# A nanobody against small ribosomal subunit protein bS6

The target, bS6 from Bacillota: MRAYELMYIIRPDLDDEAINDVIEKFNQLIANNGGEVVNVNRWGKRRLAYEIDDYREGYYVLEHFNGEPATERELERVLKITDAIIRHLITKKE

The starting nanobody: QVQLVETGGGLVQAGGSLRLSCATSGFIGYILAEGWYRQAPGKERELVASIDTFGYINYADSVKGRFTISRDNAKNTISLEMNSLKPDDTAVYYCNIETMGDEQTQNWGQGTQVTVSS

Predicted complex (target, then binder):
Amino acid sequence: MRAYELMYIIRPDLDDEAINDVIEKFNQLIANNGGEVVNVNRWGKRRLAYEIDDYREGYYVLEHFNGEPATERELERVLKITDAIIRHLITKKE
Amino acid sequence: QVQLVETGGGLVQAGGSLRLSCATSGFIGYILAEGWYRQAPGKERELVASIDTFGYINYADSVKGRFTISRDNAKNTISLEMNSLKPDDTAVYYCNIETMGDEQTQNWGQGTQVTVSS
Repeated sequence: MRAYELMYIIRPDLDDEAINDVIEKFNQLIANNGGEVVNVNRWGKRRLAYEIDDYREGYYVLEHFNGEPATERELERVLKITDAIIRHLITKKE
Repeated sequence: QVQLVETGGGLVQAGGSLRLSCATSGFIGYILAEGWYRQAPGKERELVASIDTFGYINYADSVKGRFTISRDNAKNTISLEMNSLKPDDTAVYYCNIETMGDEQTQNWGQGTQVTVSS
């Protein structure tokens, strides 16, 4: 297993329940694809440095997970097609 | 403690070029964005250019096509290449790093004066 860091921004117009559902979806996706979530830091709604797609703020989440290259690939794929995600970045920590 | 030191300001004729540099060190938490802001006399400080942690670059409309922001992670340096300078670009230019620790924080350098003569 390799150590990864995932940062993503959820659109801010979702309520708390919907935001929690998004976070749980990706945590489950990691687990279902040979990975293990190490921690989840919910930074909450923050102002963006500049406007993205008419949003001036977003809900930031920082996660550390362990996984395989296949874990990262599937996570990247689903993040890219999820409308609720404004931005994402997966970084290998090894 | 985030430390920011700007260099490269000065007096230049309209149409000329300058390169600003910002040496950065001492990060606390995570960097969310890095960039350059400017403040002309009697005006509010405005964003000129930024690079966010996701690699996206944003420019103010007034500088698009003339200014280029870049980051050298090996040197911990943020640079602003300024071309085709206009008198309206006259301002104090500030390096900024936005960080996330316990709270989201803007960290500013001391500023460097850019004066564009007609």

The site lies mostly on the target's strands. Met7, Ile9, Trp43, Tyr60, Leu62 and Leu89 offer hydrophobic surface, alongside the polar Glu5, Arg46, Arg47, Arg87 and His88, and a loop adds Ala49 and Tyr50. Numbering is sequential along each chain and follows no antibody scheme.

The binder starts out using Tyr30 of CDR1, Asp52, Phe54, Tyr56 and Asn58 of CDR2, and Met100 and Gln104 of CDR3. Each trial makes substitutions in the baseline, the best binder so far. None of these binders has been made or assayed; structures and binding effects alike are predictions.

## The contacts with target Arg87, Arg47 and Glu5

Trial 1 combines p.Tyr56His and p.Gln104Glu, and predicted binding drops. In the baseline, binder Tyr56 lies against target Arg87, and binder Gln104 hydrogen-bonds to the backbone of target Arg47. Histidine offers a smaller ring and glutamate lacks the amide donor, so either could be responsible, but the variant cannot be placed reliably.

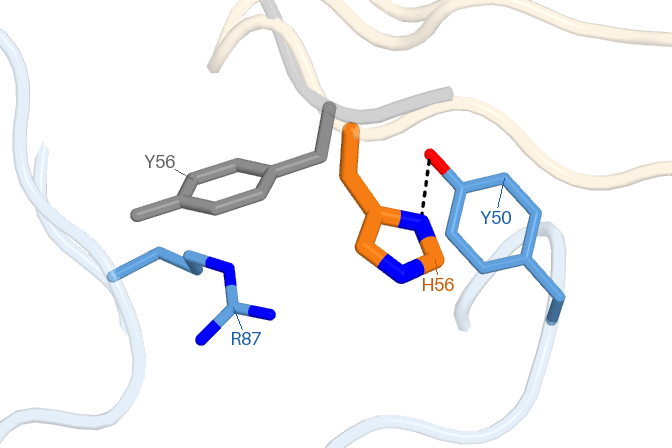
Binder p.Tyr56His beside target Tyr50 and Arg87, with the old side chain gray, the new one orange and target residues blue. Dashes in these pictures mark polar contacts in a single prediction; the text goes by what most predictions agree on, which may be fewer bonds.

Once p.Glu98Asp is made in trial 2, the modelled interaction is strengthened. Binder Glu98 only grazes target Arg47 and Ala49, and the shorter aspartate grazes Arg47 alone. Elsewhere, binder Phe54 gains contact with target Tyr60. The local contacts explain little, so the benefit may be indirect. Asp98 enters the baseline.

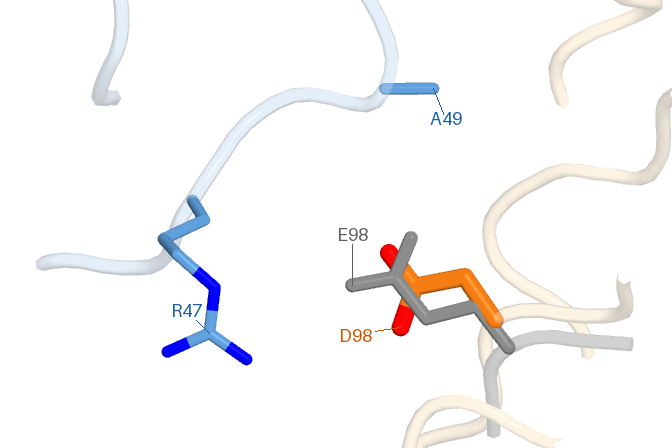
Binder p.Glu98Asp near target Arg47 and Ala49.

The trial 3 variant, with p.Tyr30Met and p.Tyr56Lys, is predicted to bind far more weakly than the baseline. Binder Tyr30 hydrogen-bonds to target Glu5 and rests on Trp43 and Leu62. Methionine would give up that bond, while lysine would bring a positive charge beside target Arg87. Without a dependable pose, both explanations are conjecture.

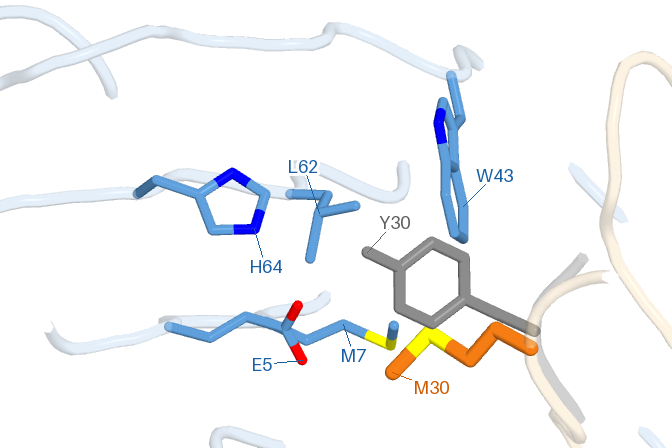
Binder p.Tyr30Met, overlaid on the earlier pose, among target Glu5, Met7, Trp43 and Leu62.

For p.Tyr56Phe and p.Asn58Tyr in trial 4, the prediction is a gain of affinity. Both positions keep their target partners, Arg87 and Tyr50 respectively, though binder Leu32 leaves target Tyr60. A ring at 58 plausibly covers Tyr50 better than a small amide, but this trial cannot divide the credit. Both substitutions are carried forward.

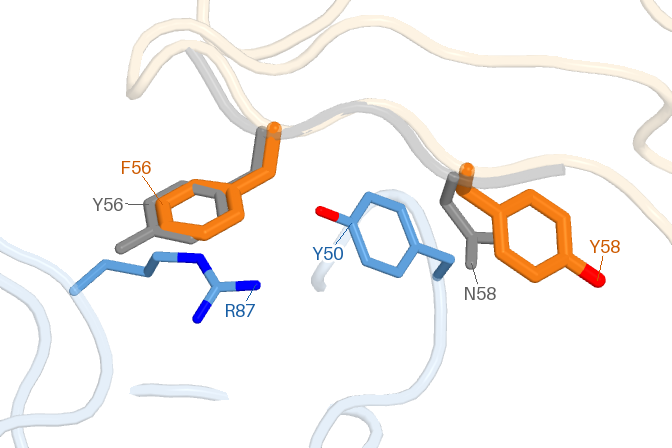
Binder p.Tyr56Phe and p.Asn58Tyr with target Tyr50 and Arg87.

## The target's Tyr50 loop and hydrophobic strands

Given p.Ser50Gln and p.Asp52Tyr in trial 5, predicted binding falls sharply. In the baseline, binder Asp52 packs against and hydrogen-bonds to target Tyr50 and now forms a salt bridge with Arg87, while binder Ser50 skims the target loop. The variant has no trustworthy pose; lost charge and added bulk are both possible causes.

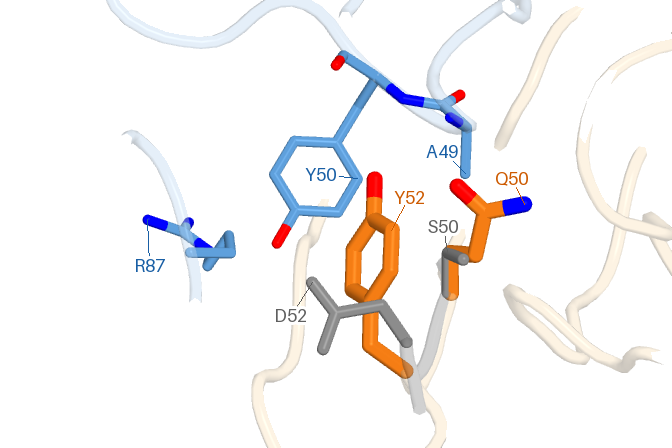
Binder p.Asp52Tyr and p.Ser50Gln, overlaid on the earlier pose, with target Ala49, Tyr50 and Arg87.

With p.Phe54Met and p.Asp98Glu in trial 6, the computed interaction is severely undermined. Binder Phe54 sits against target Met7, Ile9, Tyr60, Arg87, His88 and Leu89, and methionine keeps all but Tyr60. A flexible chain may fill this patch less well than a flat ring. However, the trial also reverses a favorable substitution, even though binder Glu98 now pairs with target Arg46.

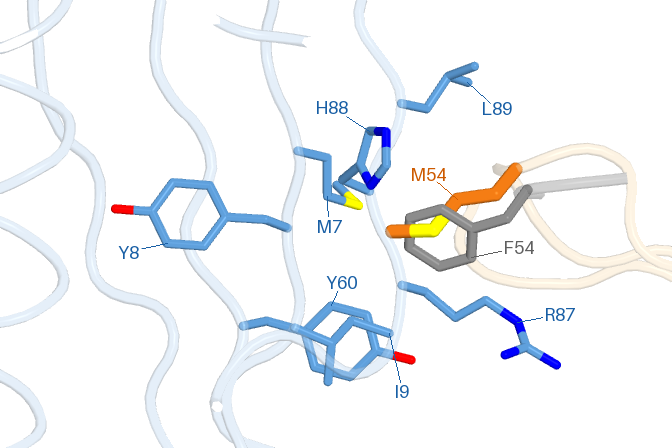
Binder p.Phe54Met among target Met7, Ile9, Tyr60, Arg87, His88 and Leu89.

Carrying p.Tyr30Ile and p.Asp52Glu, the trial 7 variant is expected to bind much more weakly than the baseline. Binder Ile30 only brushes target Leu62, giving up tyrosine's contacts with Glu5, Met7 and Trp43, whereas binder Glu52 keeps the aspartate's interactions. That points toward position 30 without isolating it, and binder Gln104 also loses its hydrogen bond.

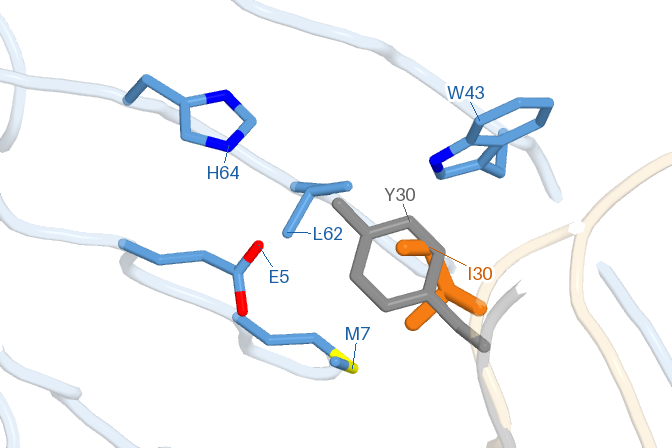
Binder p.Tyr30Ile with target Glu5, Met7, Trp43 and Leu62.

Trial 8 pairs p.Asp52Lys with p.Gln106Arg, and the predicted outcome is a large loss of affinity. Lysine reverses the charge facing target Arg87, and arginine replaces a glutamine at the fringe of target Arg47. Repulsion is plausible at both places, although no reliable pose emerges to show it.

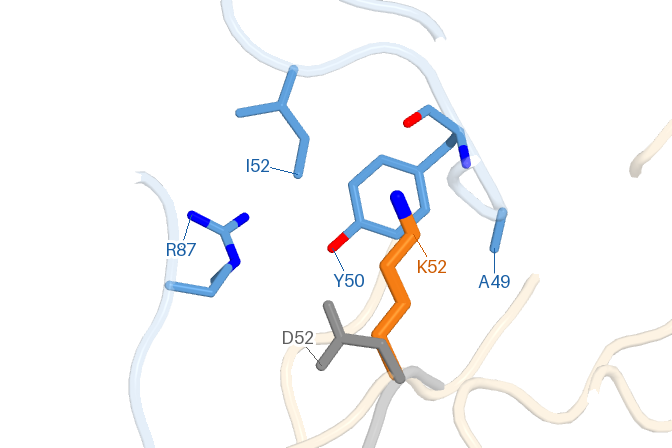
Binder p.Asp52Lys, overlaid on the earlier pose, near target Ala49, Tyr50 and Arg87.

## CDR2 around target Arg87

With p.Phe56Glu alone in trial 9, predicted binding declines. An acid might seem a natural partner for target Arg87, but the glutamate simply lies against it, as phenylalanine does, and forms no salt bridge. This position probably benefits more from a broad aromatic face against the arginine than from an opposite charge.

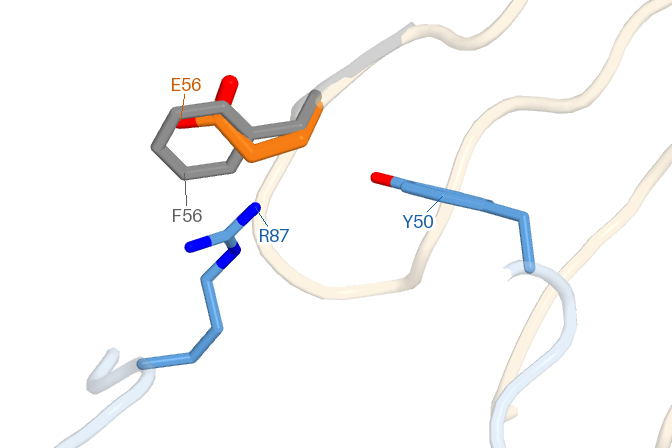
Binder p.Phe56Glu beside target Tyr50 and Arg87.

Once p.Phe56Tyr and p.Gln104Ser are made in trial 10, the modelled interaction is weakened. The ring at 56 still meets target Arg87. Binder Ser104, however, loses glutamine's hydrogen bond to the target Arg47 backbone and scarcely reaches Arg46. That shortening is the likelier cause, and new packing by binder Leu32 apparently fails to compensate.

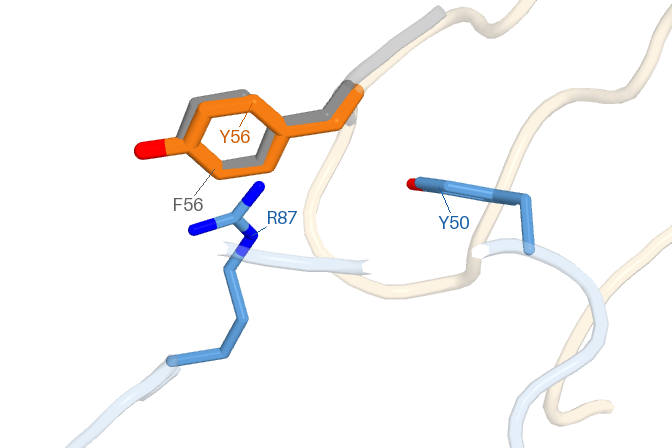
Binder p.Phe56Tyr beside target Tyr50 and Arg87.

The p.Asp52Met and p.Phe56Ile variant of trial 11 is predicted to bind far less tightly than the baseline. Target Arg87 is deprived of both its acidic partner and a neighboring ring, and aliphatic side chains presumably replace neither well. The variant's placement is too uncertain to describe new contacts.

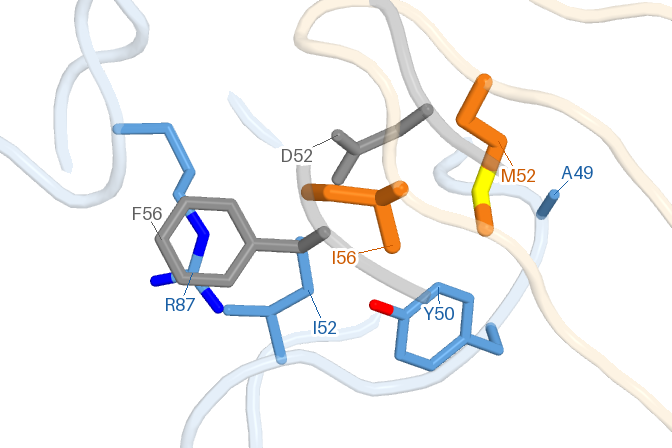
Binder p.Asp52Met and p.Phe56Ile, overlaid on the earlier pose, with target Ala49, Tyr50 and Arg87.

For p.Ser50Trp and p.Asp52Asn in trial 12, the computed result is a steep loss of affinity. Asparagine has aspartate's shape but no charge to pair with target Arg87, and tryptophan may crowd target Ala49 and Tyr50, which serine only skims. No credible pose is available to distinguish these effects.

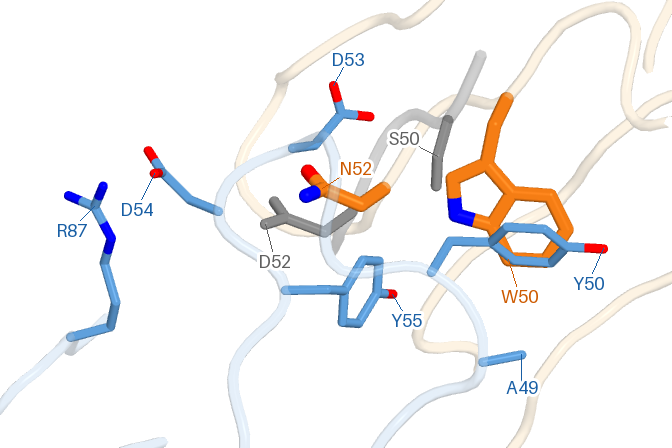
Binder p.Asp52Asn and p.Ser50Trp, overlaid on the earlier pose, with target Ala49, Tyr50, Tyr55 and Arg87.

## The strand surface around target Glu5 and Met7

Given p.Tyr30His and p.Asp52Glu in trial 13, predicted binding drops. Binder His30 keeps the hydrogen bond to target Glu5 and the packing against Met7, Trp43 and Leu62, and binder Glu52 retains its partners. The loss is milder than in trial 7, which differs only by having Ile30, suggesting that these contacts at 30 matter. Either substitution could cause the remaining deficit.

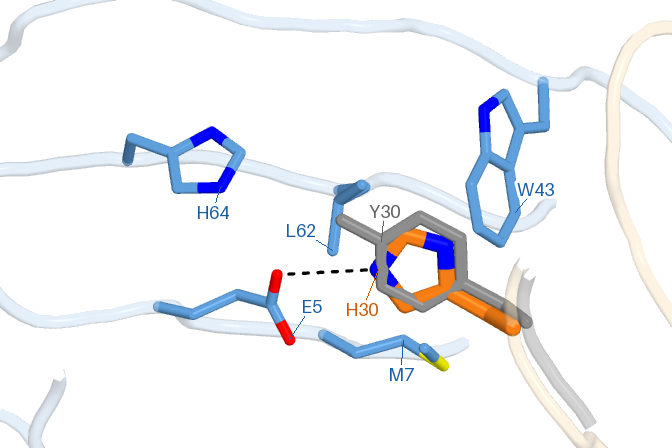
Binder p.Tyr30His among target Glu5, Met7, Trp43 and Leu62.

After p.Thr53Leu and p.Phe56Thr in trial 14, the modelled interaction is greatly weakened. Binder Leu53 gains packing against target Met7, but binder Thr56 meets target Tyr50 instead of Arg87. The binder also loses the Asp52 salt bridge and Phe54's contact with target Tyr60. The looser hold on Arg87 probably outweighs the new packing.

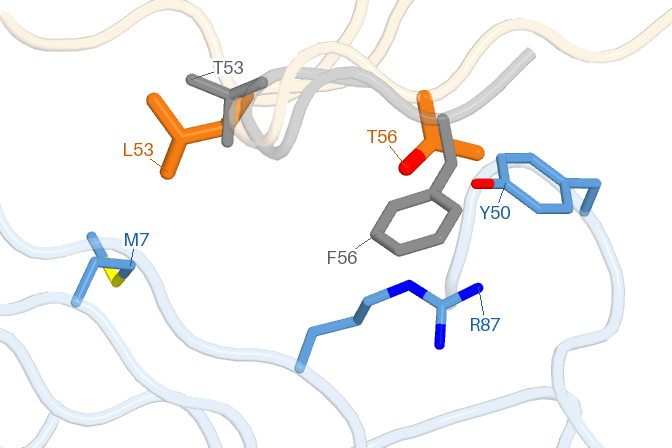
Binder p.Phe56Thr and p.Thr53Leu with target Met7, Tyr50 and Arg87.

Trial 15 introduces p.Ala33Val and p.Thr53Ile, and the variant is expected to bind more weakly than the baseline. The larger side chains turn glancing contacts with target Ala49 and Met7, respectively, into real packing. Yet binder Asp52 loses its salt bridge and Gln104 its hydrogen bond, as though the added bulk shifts the loops away from their polar partners.

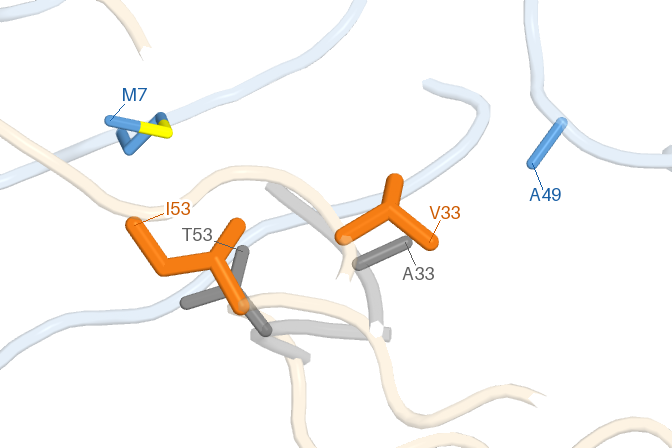
Binder p.Thr53Ile and p.Ala33Val with target Met7 and Ala49.

For p.Phe54Ile alone in trial 16, the prediction is a large loss of affinity. The baseline ring spans the target patch around Met7, Ile9 and Leu89, while the variant cannot be positioned with confidence. Hydrophobicity alone seems insufficient here, since a short, branched side chain lacks the ring's reach and flatness.

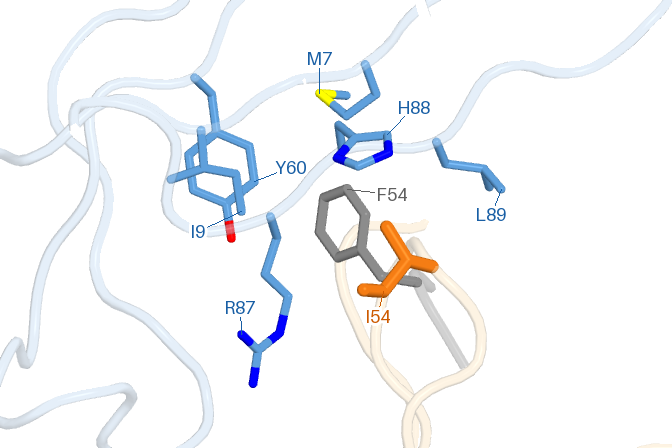
Binder p.Phe54Ile among target Met7, Ile9, Tyr60, Arg87, His88 and Leu89.

With p.Thr53Arg and p.Tyr58Trp in trial 17, computed binding falls. Binder Arg53 forms a salt bridge with target Glu5, where threonine only grazes Met7 and Leu89, and binder Trp58 stays against target Tyr50. Binder Phe54 loses target Tyr60. These contacts do not clearly explain the loss, but a new salt bridge is evidently no guarantee of improvement.

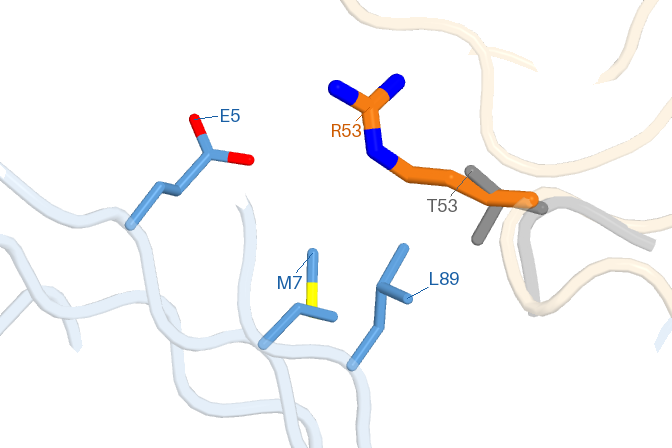
Binder p.Thr53Arg near target Glu5, Met7 and Leu89.

Once p.Tyr30Arg and p.Leu32Thr are made in trial 18, the predicted interaction is strengthened. Binder Arg30 makes a salt bridge with target Glu5 in place of the hydrogen bond, and its long side chain still covers Met7, Trp43 and Leu62. Binder Thr32, like the leucine, makes only slight contact.

Elsewhere, binder Leu47 meets target Tyr50, the backbone of binder Gly101 hydrogen-bonds to target Arg46, and target Tyr60 exchanges binder Phe54 for Met100. Charge pairing with packing preserved is an attractive explanation, though the smaller residue at 32 may also let CDR3 settle. Both substitutions join the baseline.

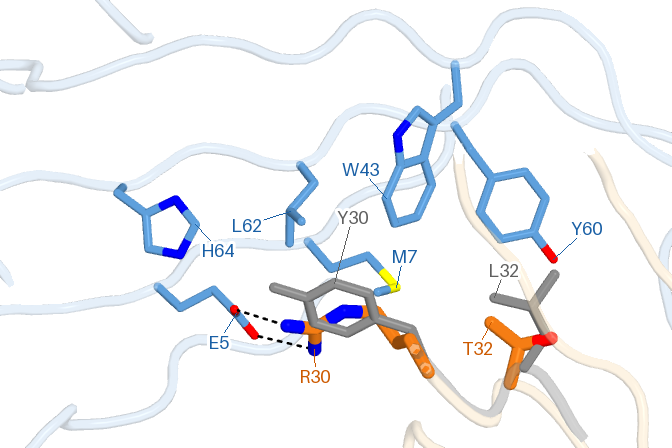
Binder p.Tyr30Arg and p.Leu32Thr with target Glu5, Met7, Trp43, Tyr60 and Leu62.

In trial 19, the p.Phe56Tyr variant and the baseline are predicted to bind about equally. Either ring lies against target Arg87, and binder Arg30 comes near the like charge of target Lys93 without evident net cost. The hydroxyl appears unimportant, which suggests that p.Asn58Tyr drives the gain in trial 4 and p.Gln104Ser the loss in trial 10, although the backgrounds differ. The baseline keeps Phe56.

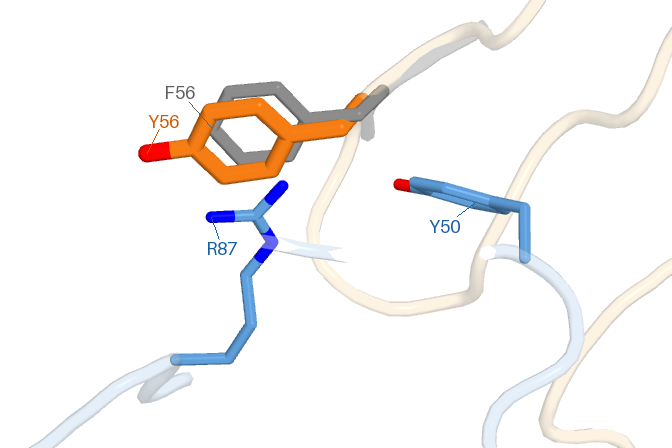
Binder p.Phe56Tyr with target Tyr50 and Arg87.

## The whole interface

The best design overall comes from trial 18: QVQLVETGGGLVQAGGSLRLSCATSGFIGRITAEGWYRQAPGKERELVASIDTFGFIYYADSVKGRFTISRDNAKNTISLEMNSLKPDDTAVYYCNIDTMGDEQTQNWGQGTQVTVSS

It carries p.Tyr30Arg, p.Leu32Thr, p.Tyr56Phe, p.Asn58Tyr and p.Glu98Asp. Its predicted binding is far better than that of the starting nanobody, and its interface is modelled with confidence.

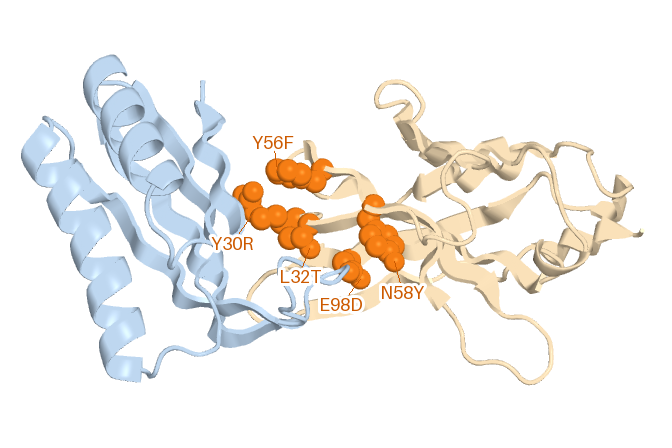
The final complex, with the target pale blue, the binder pale orange and side chains that differ from the start as orange spheres.

The predictions favor a binder whose CDR2 sets aromatic rings around an acid: Phe54 on the target's Met7, Ile9 and Leu89 patch, phenylalanine or tyrosine at 56 against target Arg87, Tyr58 against target Tyr50, and Asp52 linking those last two target residues. In CDR1, they favor a side chain at 30 that offers target Glu5 a polar partner while covering Met7, Trp43 and Leu62, with arginine doing best in company with Thr32. In CDR3, aspartate is preferred to glutamate at 98, Met100 supplies hydrophobic packing, and Gln104 has the length to reach the target Arg47 backbone.

The predictions argue against giving up the rings at binder positions 54 and 56. Variants that remove the acid at 52, enlarge 50 or 53, or replace Gln104 also fare poorly, though each carries a second substitution. On this surface, an added contact seems to be worth little if it disturbs the existing hold on target Arg87 or Arg47.